The target is the eukaryotic PbsA1 protein.

Target sequence: MHAETQVAERPATEVKAAEVEEENPRKHGLALMLDEGTRKSHSMAENTQFVTGFFKGLGNRDSFAQLVTSLYFIYQAMEESFQASADAGVRHLDFEELRRVAAIEEDLAYFYGPGWREQLRPSPAAERYCERIRQVAAENPQLLIAHQYTRYLGDLFGGQMMGGMAESSLGLEGGKGTSFYRFPQIPDTKAFITEWYRELNSLPLSSGEKEAIVEEANLVFRLNIDILEELEGSPLAAAWQLVASFFRSKLGLA

Starting minibinder: SRYEESWKLALEKLEKVKERIKRLKENPGEKLSQEEIKETRELIFDLGYLLYYSLEKGKMSKEEVIEKFEEFKPIFEEIIRLNQ

Predicted structure:
């Protein structure tokens, strides 16, 4: 057996410098690969589909309730798959603070009343999204990380703004109907997201495994576009409302 | 330049939107195709970006940006109304 010095101790100054260099985990490892590798999914054309799809959901309560319904089935499939998985990466990233199903159940009860479970079914796009989640969980569970990245981190990162827009546009008082955007067990969103990326980068994944996760994240972005495209509403009206509202605010116009 | 070419291309697409408005007025009940919807949606964002860039880089004064915005507004509001 060859002598190994992998436990050589570094001076406290070198440890501190190394810790400082890792304070932005988005600048290296799988975190950087996800950022760079999903740029196709964030092309100008695809981003306009995503944004105008979301703004259709702000057009009336029925459209928003449709969105929440689709997300319920998606998050249910995700949380069942995370809880059932034995994959080391999935176990490592399975944070209870991220759970959304209970919050969405409150939102659906608000929109549909107490009998909501019996009346709701996944839409065609939601069904395909859930089928992909279950397929991944059975065949290659580490790809669930790509779904967590796209769905959960997206709602965590943007949720206060998106929830506020929904409350204002739809007249939802007291936070009713938007509970799934709030993460009460995560008081410091930025710190949690930074730690999530740090833990992601710590996973002992091969280059091929990392590439597969990035490829899956691109698929997940398209699955989310499909959900938003199903929403009732005019994509032209949504696009115009977004652009016009920006310029009214920027230029002081009525 | 790329800026000038971007404006030229966007204004050509805006002329197509005006042609679609004329077509929809002449054929009540007709709707835009899915491709026409995608093209019009992309143009709304392209013009929005060009106005934003023009303001932020000093290519247009605030007054010029307002004038262009007010020029585009009735065109997009009309095609949205006709396609409902």
């Amino acid at each position: 057996m060859h002598a190994e010095t992998q436990v050589a101790e570094r001076p406290a100054t070198e440890v501190k410098a190394a810790e400082v260099e890792e304070e932005n985990p988005r600048k290296h490892g799988l975190a950087l690969m996800l950022d760079e590798g999903t740029r196709k999914s964030h092309s100008m054309a695809e981003n306009t589909q995503f944004v105008t799809g979301f703004f259709k959901g702000l057009g009336n309560r029925d459209s928003f309730a449709q969105l929440v319904t689709s997300l319920y089935f998606i998050y249910q499939a995700m949380e069942e798959s995370f809880q059932a998985s034995a994959d080391a990466g999935v176990r490592h990233l399975d944070f209870e603070e991220l759970r959304r199903v209970a919050a969405i159940e409150e939102d659906l009860a608000y929109f549909y009343g107490p009998g909501w479970r019996e009346q709701l079914r996944p839409s065609p796009a939601a069904e395909r999204y859930c089928e992909r989640i279950r397929q991944v969980a059975a065949e290659n569970p580490q790809l669930l990380i790509a779904h967590q990245y796209t769905r959960y981190l997206g709602d965590l990162f943007g949720g206060q703004m998106m929830g506020g827009m929904a409350e204002s546009s739809l007249g939802l008082e007291g936070g009713k109907g938007t509970s799934f955007y709030r993460f009460p067990q995560i008081p410091d969103t930025k710190a949690f997201i930074t730690e999530w990326y740090r833990e992601l980068n710590s996973l002992p994944l091969s280059s091929g495994e990392k590439e597969a996760i990035v490829e899956e994240a691109n698929l997940v972005f398209r699955l989310n576009i499909d959900i938003l495209e199903e929403l009732e509403g005019s994509p032209l009206a949504a696009a115009w409302q977004l652009v016009a509202s920006f310029f009214r605010s920027k230029l002081g116009l009525a | 330049s790329r800026y000038e070419e971007s404006w030229k291309l966007a204004l050509e697409k805006l002329e197509k939107v005006k042609e679609r408005i004329k077509r929809l007025k002449e054929n009540p009940g007709e709707k835009l195709s899915q491709e026409e919807i995608k093209e019009t949606r992309e143009l709304i964002f392209d013009l929005g970006y060009l106005l934003y860039y023009s303001l932020e880089k000093g290519k247009m004064s605030k007054e010029e940006v307002i004038e262009k915005f007010e020029e585009f507004k009735p065109i997009f509001e009309e095609i949205i109304r006709l396609n409902q």

Every structure and binding effect described here is a computational prediction rather than a measurement.

## Trial 1: Phe45Ile

Phe45, on the binder's second helix, rests against the target's Thr48, Thr52, Ala239, Leu242 and Val243. Introduced into this binder, Phe45Ile is predicted to be neutral for binding, so the starting design remains the running best. Isoleucine reaches only target Thr52 and Ala239, and the contacts do not explain why that loss is tolerated.

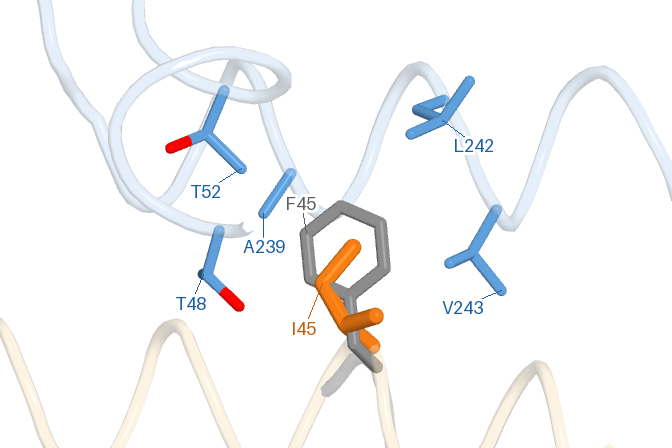
Phe45Ile, with the old side chain in gray, the new one in orange, and target Thr48, Thr52, Ala239, Leu242 and Val243 in blue. Dashes in these pictures mark polar contacts in a single prediction; the text goes by what most predictions agree on, which may be fewer bonds.

## Trial 2: Leu51Gly

Further along helix 2, binder Leu51 leans on target Phe247. For the Leu51Gly variant, predicted affinity stays level, and the mutation is not kept. Glycine hardly reaches the ring, but binder Val65 picks up target Phe247 and Leu251, which may compensate.

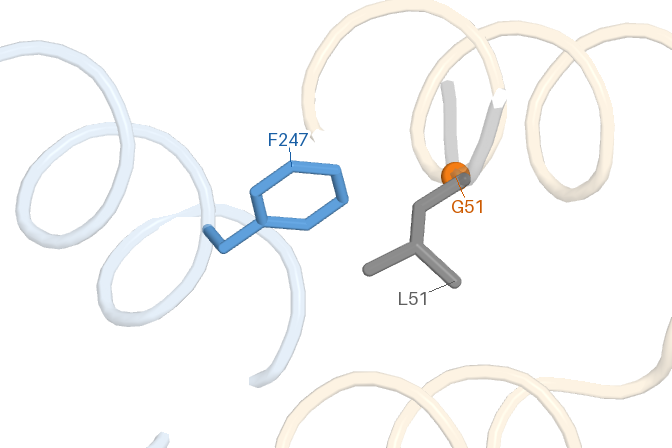
Leu51Gly beside target Phe247.

## Trial 3: Leu55Tyr and Lys73Gln

Binder Leu55, on helix 2, only grazes target Lys250 and Leu251, while Lys73, on helix 3, lies against target Trp240. Following Leu55Tyr and Lys73Gln, computed affinity increases, and this becomes the running best.

Tyr55 settles onto target Leu251, and Gln73 stays on Trp240. Binder Lys62 also gains a hydrogen bond to the Leu251 backbone, and binder Tyr52 reaches target Lys250. The larger tyrosine may seat this end of the interface better, though neither mutation can be credited alone.

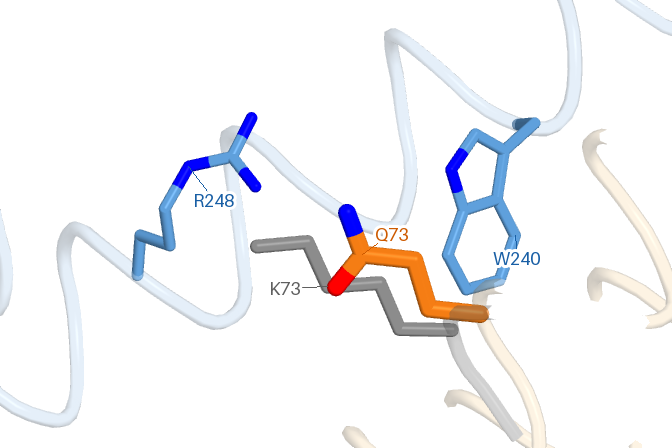
Lys73Gln with target Trp240 and Arg248.

## Trial 4: Arg41Met

In the running best, Arg41 on helix 2 touches target Thr48, Gln49, Thr52 and Pro235, with a hydrogen bond to Thr52 and a salt bridge to Glu229. Basically, Arg41Met pushes predicted binding upward, and it is carried forward.

Methionine lies among target Thr52, Phe55, Pro235, Leu236 and Ala239, while binder Phe45 trades the target threonines for Phe55. This patch is mostly nonpolar, so a flexible hydrophobic side chain probably gains more from burial than arginine does from its polar bonds.

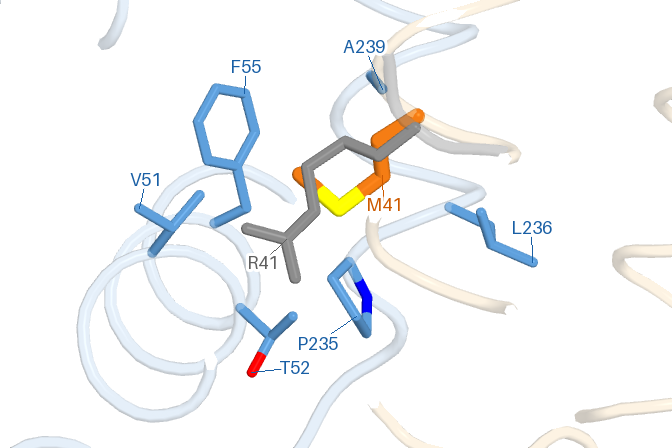
Arg41Met, with the old binder laid onto the new pose, among target Val51, Thr52, Phe55, Pro235, Leu236 and Ala239.

## Trial 5: Phe45Met and Gln73Phe

Binder Phe45 now covers target Phe55, Ala239, Leu242 and Val243, and binder Gln73 meets target Trp240. With Phe45Met and Gln73Phe, the modelled association seems to deteriorate, so both are dropped. Phe73 still touches the tryptophan, but Met45 holds only Leu242. Losing the broad ring at 45 is a plausible cause, although the pair does not isolate it.

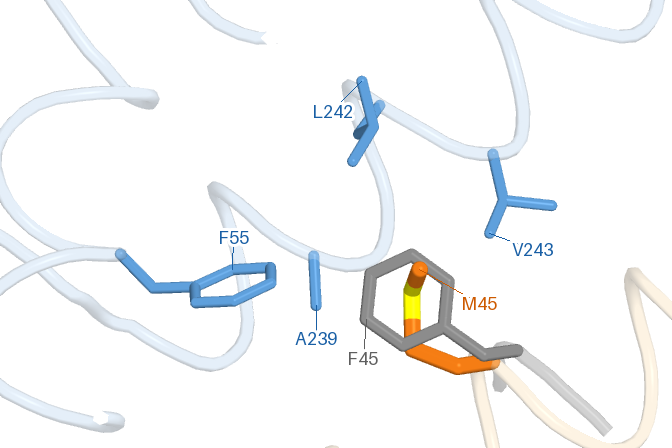
Phe45Met with target Phe55, Ala239, Leu242 and Val243.

## Trial 6: Lys62Phe and Ile66Leu

On binder helix 3, Lys62 lies against target Leu251 and hydrogen bonds to its backbone, while Ile66 touches target Leu253. Together, Lys62Phe and Ile66Leu are a predicted setback for binding and are not kept. Phe62 contacts both leucines and Leu66 retains Leu253, but the hydrogen bond is gone. A phenyl ring cannot replace that bond, which may explain the result, though the altered branching at 66 could contribute.

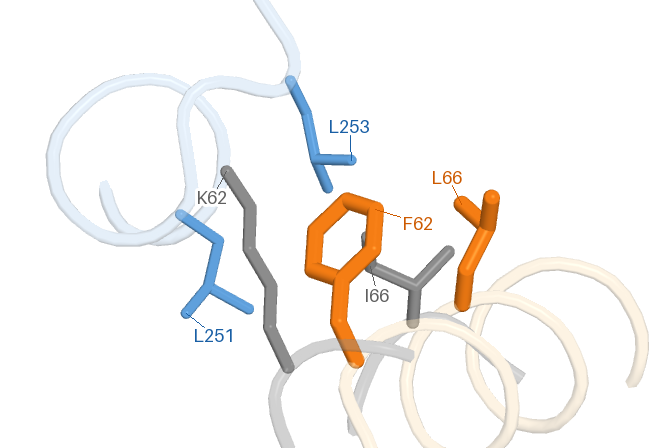
Lys62Phe and Ile66Leu with target Leu251 and Leu253.

## Trial 7: Phe45Met and Ile80Phe

Binder Phe45 sits on the patch around target Val243, and Ile80, on helix 3, meets target Leu236, Ala237 and Trp240. For the variant with Phe45Met and Ile80Phe, expected affinity falls, and the running best stands. Phe80 keeps the same partners, while Met45 again touches only target Leu242. Two losses sharing Phe45Met cast suspicion on it without proving it responsible.

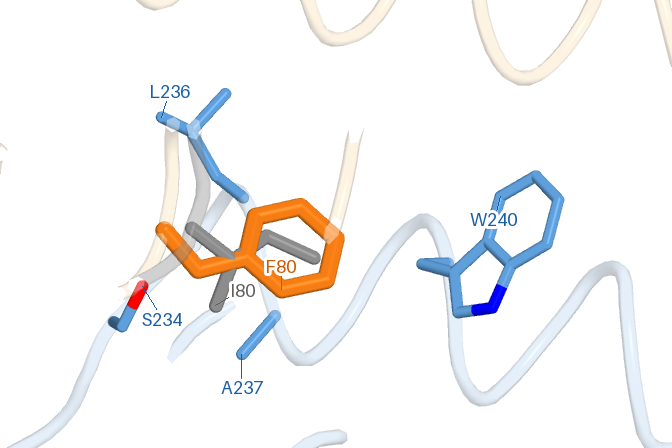
Ile80Phe with target Ser234, Leu236, Ala237 and Trp240.

## Trial 8: Phe45Trp and Tyr55Val

Binder Phe45 spans target Phe55, Ala239, Leu242 and Val243, and binder Tyr55 rests on target Leu251. Following Phe45Trp and Tyr55Val, predicted affinity decreases, so neither is retained. Despite its size, Trp45 touches only target Phe55 and Val243, while Val55 still reaches Leu251. The indole may fit poorly, or valine may bury less of the leucine than tyrosine does.

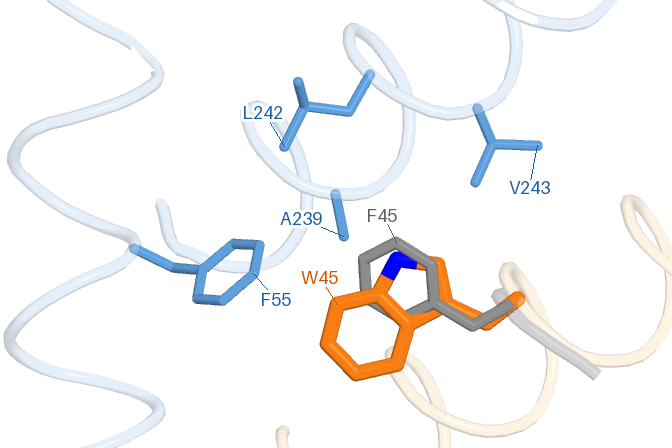
Phe45Trp with target Phe55, Ala239, Leu242 and Val243.

## Trial 9: Met41Lys and Ile80Tyr

Binder Met41 occupies the patch around target Phe55 and Pro235, and binder Ile80 adjoins target Leu236, Ala237 and Trp240. Met41Lys with Ile80Tyr pushes computed binding sharply downward, and the pair is discarded. No reliable bound arrangement emerges, so there are no contacts to interpret. A charge in a nonpolar patch and crowding at 80 are both reasonable guesses.

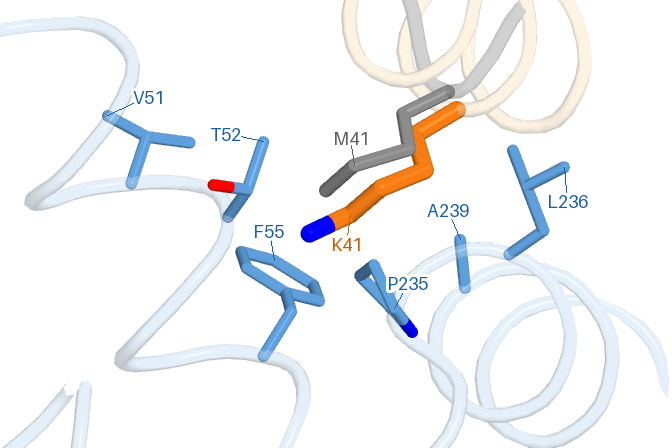
Met41Lys, with the variant laid onto the earlier design's pose, among target Val51, Thr52, Phe55, Pro235, Leu236 and Ala239.

## Trial 10: Leu51Ile

Binder Leu51 still faces target Phe247. With Leu51Ile, the predicted association seems to hold, and leucine stays. Isoleucine touches the same ring. Given the earlier glycine result, the exact side chain here appears to matter little.

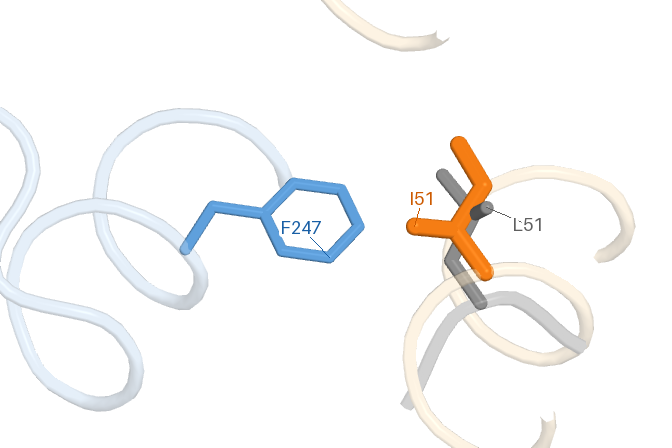
Leu51Ile beside target Phe247.

## Trial 11: Gln73Leu

Binder Gln73 lies alongside target Trp240. Introduced alone, Gln73Leu is a neutral change for modelled binding and is not adopted. Leucine keeps the contact, suggesting that polar and nonpolar side chains of this size serve about equally well.

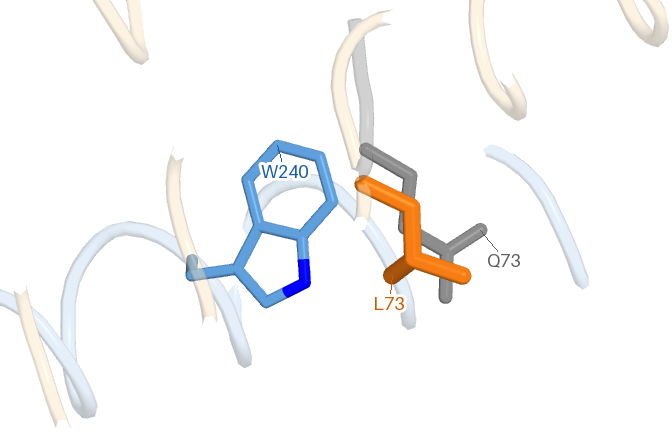
Gln73Leu beside target Trp240.

## Trial 12: Phe45Gln and Leu51Tyr

Binder Phe45 contacts target Phe55, Ala239, Leu242 and Val243, while binder Leu51 contacts target Phe247. For the variant with Phe45Gln and Leu51Tyr, predicted affinity falls, leaving the running best unchanged. Tyr51 remains on Phe247, but Gln45 only brushes Val243. An amide is probably a poor match for that hydrophobic surface, though a cost from the tyrosine cannot be excluded.

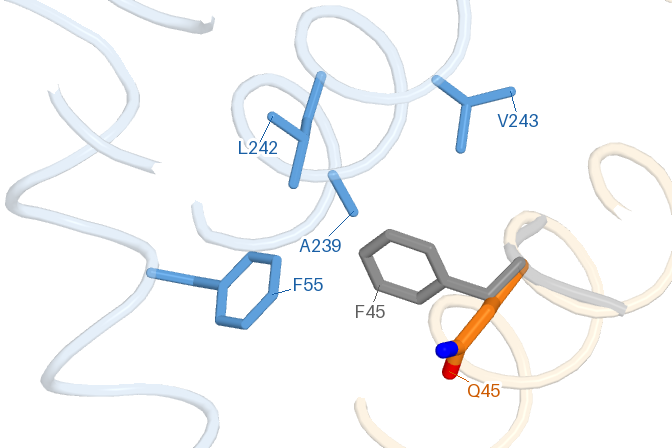
Phe45Gln with target Phe55, Ala239, Leu242 and Val243.

## Trial 13: Gln34Ile and Phe72Tyr

Binder Gln34, early in helix 2, touches target Gln49 and hydrogen bonds to target Thr52. Binder Phe72, on helix 3, has no consistent target contact. Following Gln34Ile and Phe72Tyr, computed affinity increases, and both join the running best.

Ile34 gives up the hydrogen bond and lies against target Thr48 and Gln49, while Tyr72 just skims target Trp240. Isoleucine may do well against the carbon atoms of those polar side chains, but the contributions of the two mutations cannot be separated.

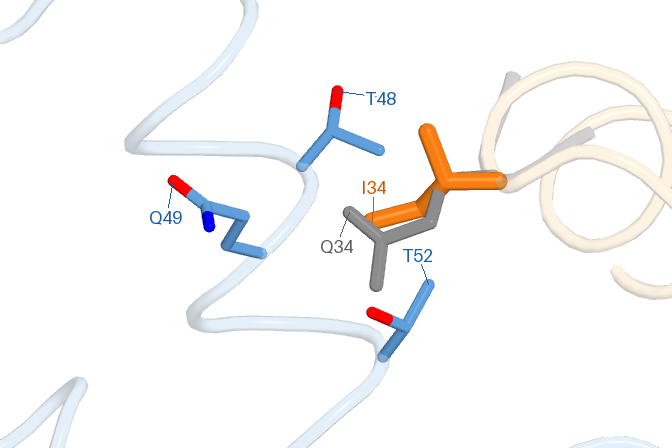
Gln34Ile with target Thr48, Gln49 and Thr52.

## Trial 14: Ile44Lys and Phe76Asn

Binder Ile44, on helix 2, nestles against target Ala239, Trp240 and Val243, and Phe76 meets the same tryptophan from binder helix 3. Ile44Lys with Phe76Asn drives predicted binding far down, and both are rejected. Lys44 touches target Leu236, Ala239 and Trp240 but loses Val243, and Asn76 still reaches Trp240. Contact largely persists, so the likely problem is the cost of burying charged and polar groups against a nonpolar surface.

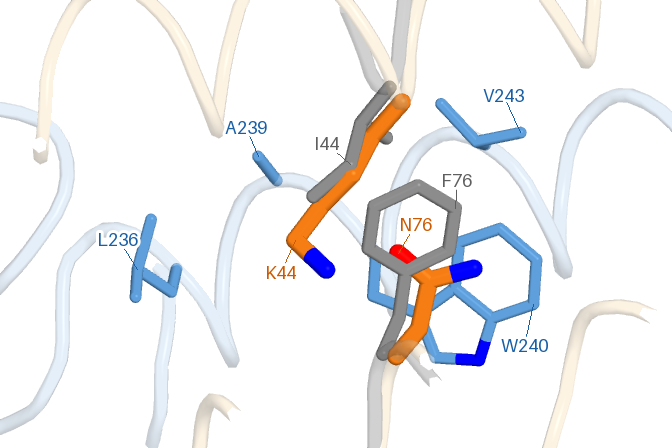
Ile44Lys and Phe76Asn with target Leu236, Ala239, Trp240 and Val243.

## Trial 15: Ile44Pro

Here binder Ile44 changes alone, starting from its contacts with target Ala239, Trp240 and Val243. With Ile44Pro, the modelled association seems to weaken, so isoleucine stays. Proline keeps Trp240 and Val243 but loses Ala239. Lacking a backbone amide hydrogen, it may also distort helix 2.

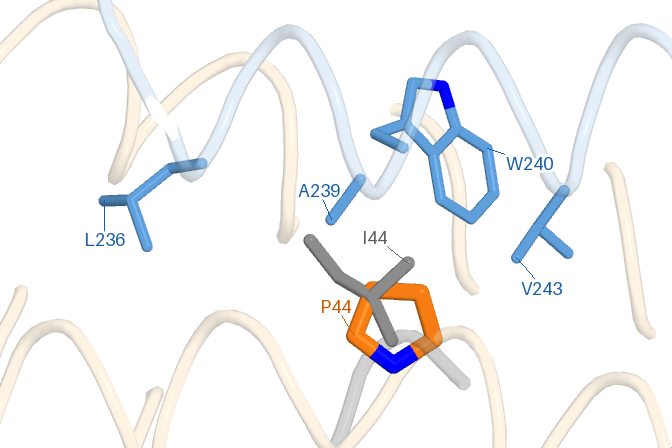
Ile44Pro with target Leu236, Ala239, Trp240 and Val243.

## Trial 16: Ile37Leu and Met41Val

On binder helix 2, Ile37 touches target Pro235 and Leu236, and Met41 now touches target Phe55, Pro235 and Ala239. Introduced together, Ile37Leu and Met41Val are a large setback for predicted binding and are not kept. Leu37 retains its partners and adds target Thr52, whereas Val41 reaches only Pro235. Valine is probably too short for this patch, although its effect is not isolated.

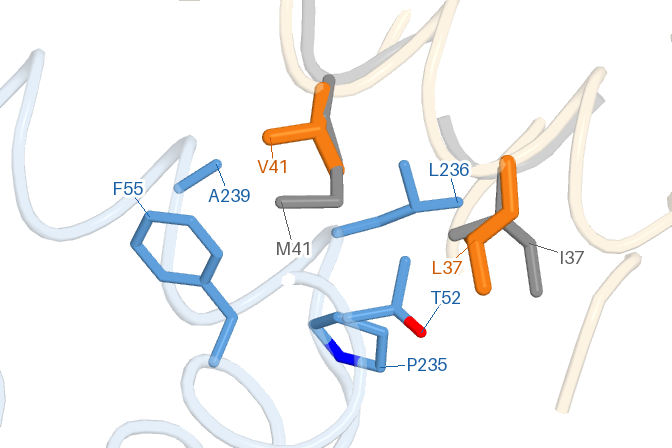
Met41Val and Ile37Leu with target Thr52, Phe55, Pro235, Leu236 and Ala239.

## The final design

The best design comes from trial 13 and carries Gln34Ile, Arg41Met, Leu55Tyr, Phe72Tyr and Lys73Gln. It is predicted to bind far better than the starting design.

Final sequence: SRYEESWKLALEKLEKVKERIKRLKENPGEKLSIEEIKETMELIFDLGYLLYYSYEKGKMSKEEVIEKFEEYQPIFEEIIRLNQ

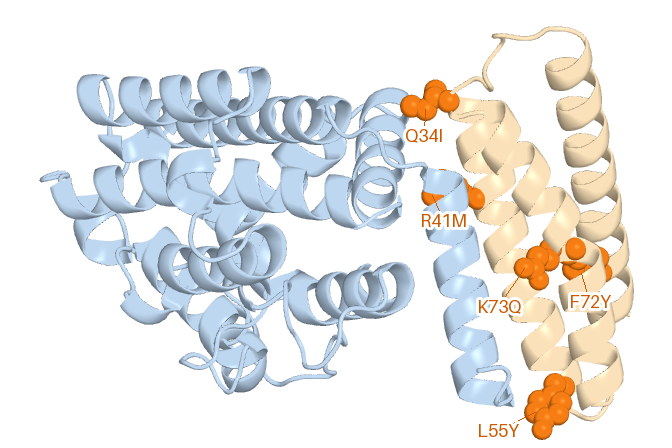
The final complex, with the target in pale blue, the binder in pale orange, and side chains that differ from the start as orange spheres.

## What this target wants

The predictions favor a largely hydrophobic face, built from binder helices 2 and 3, covering the target helix from Pro235 to Leu251. At its center are the binder's long, uncharged Met41, branched Ile44 and aromatic Phe45, although isoleucine at 45 is tolerated in the starting design. Binder Phe69, Phe76 and Ile80 surround target Trp240 with nonpolar side chains.

At one end, the favored design places Ile34 against target Thr48 and Gln49. At the other, binder Tyr55 and the hydrogen bond donor Lys62 engage target Leu251. Binder positions 51 and 73 appear permissive.

The predictions argue against proline at binder position 44. On the less direct evidence of paired mutations, they also discourage a charged or short side chain at 41, charged or polar replacements at 44 and 76, methionine, tryptophan or glutamine at 45, and giving up the hydrogen bond at 62.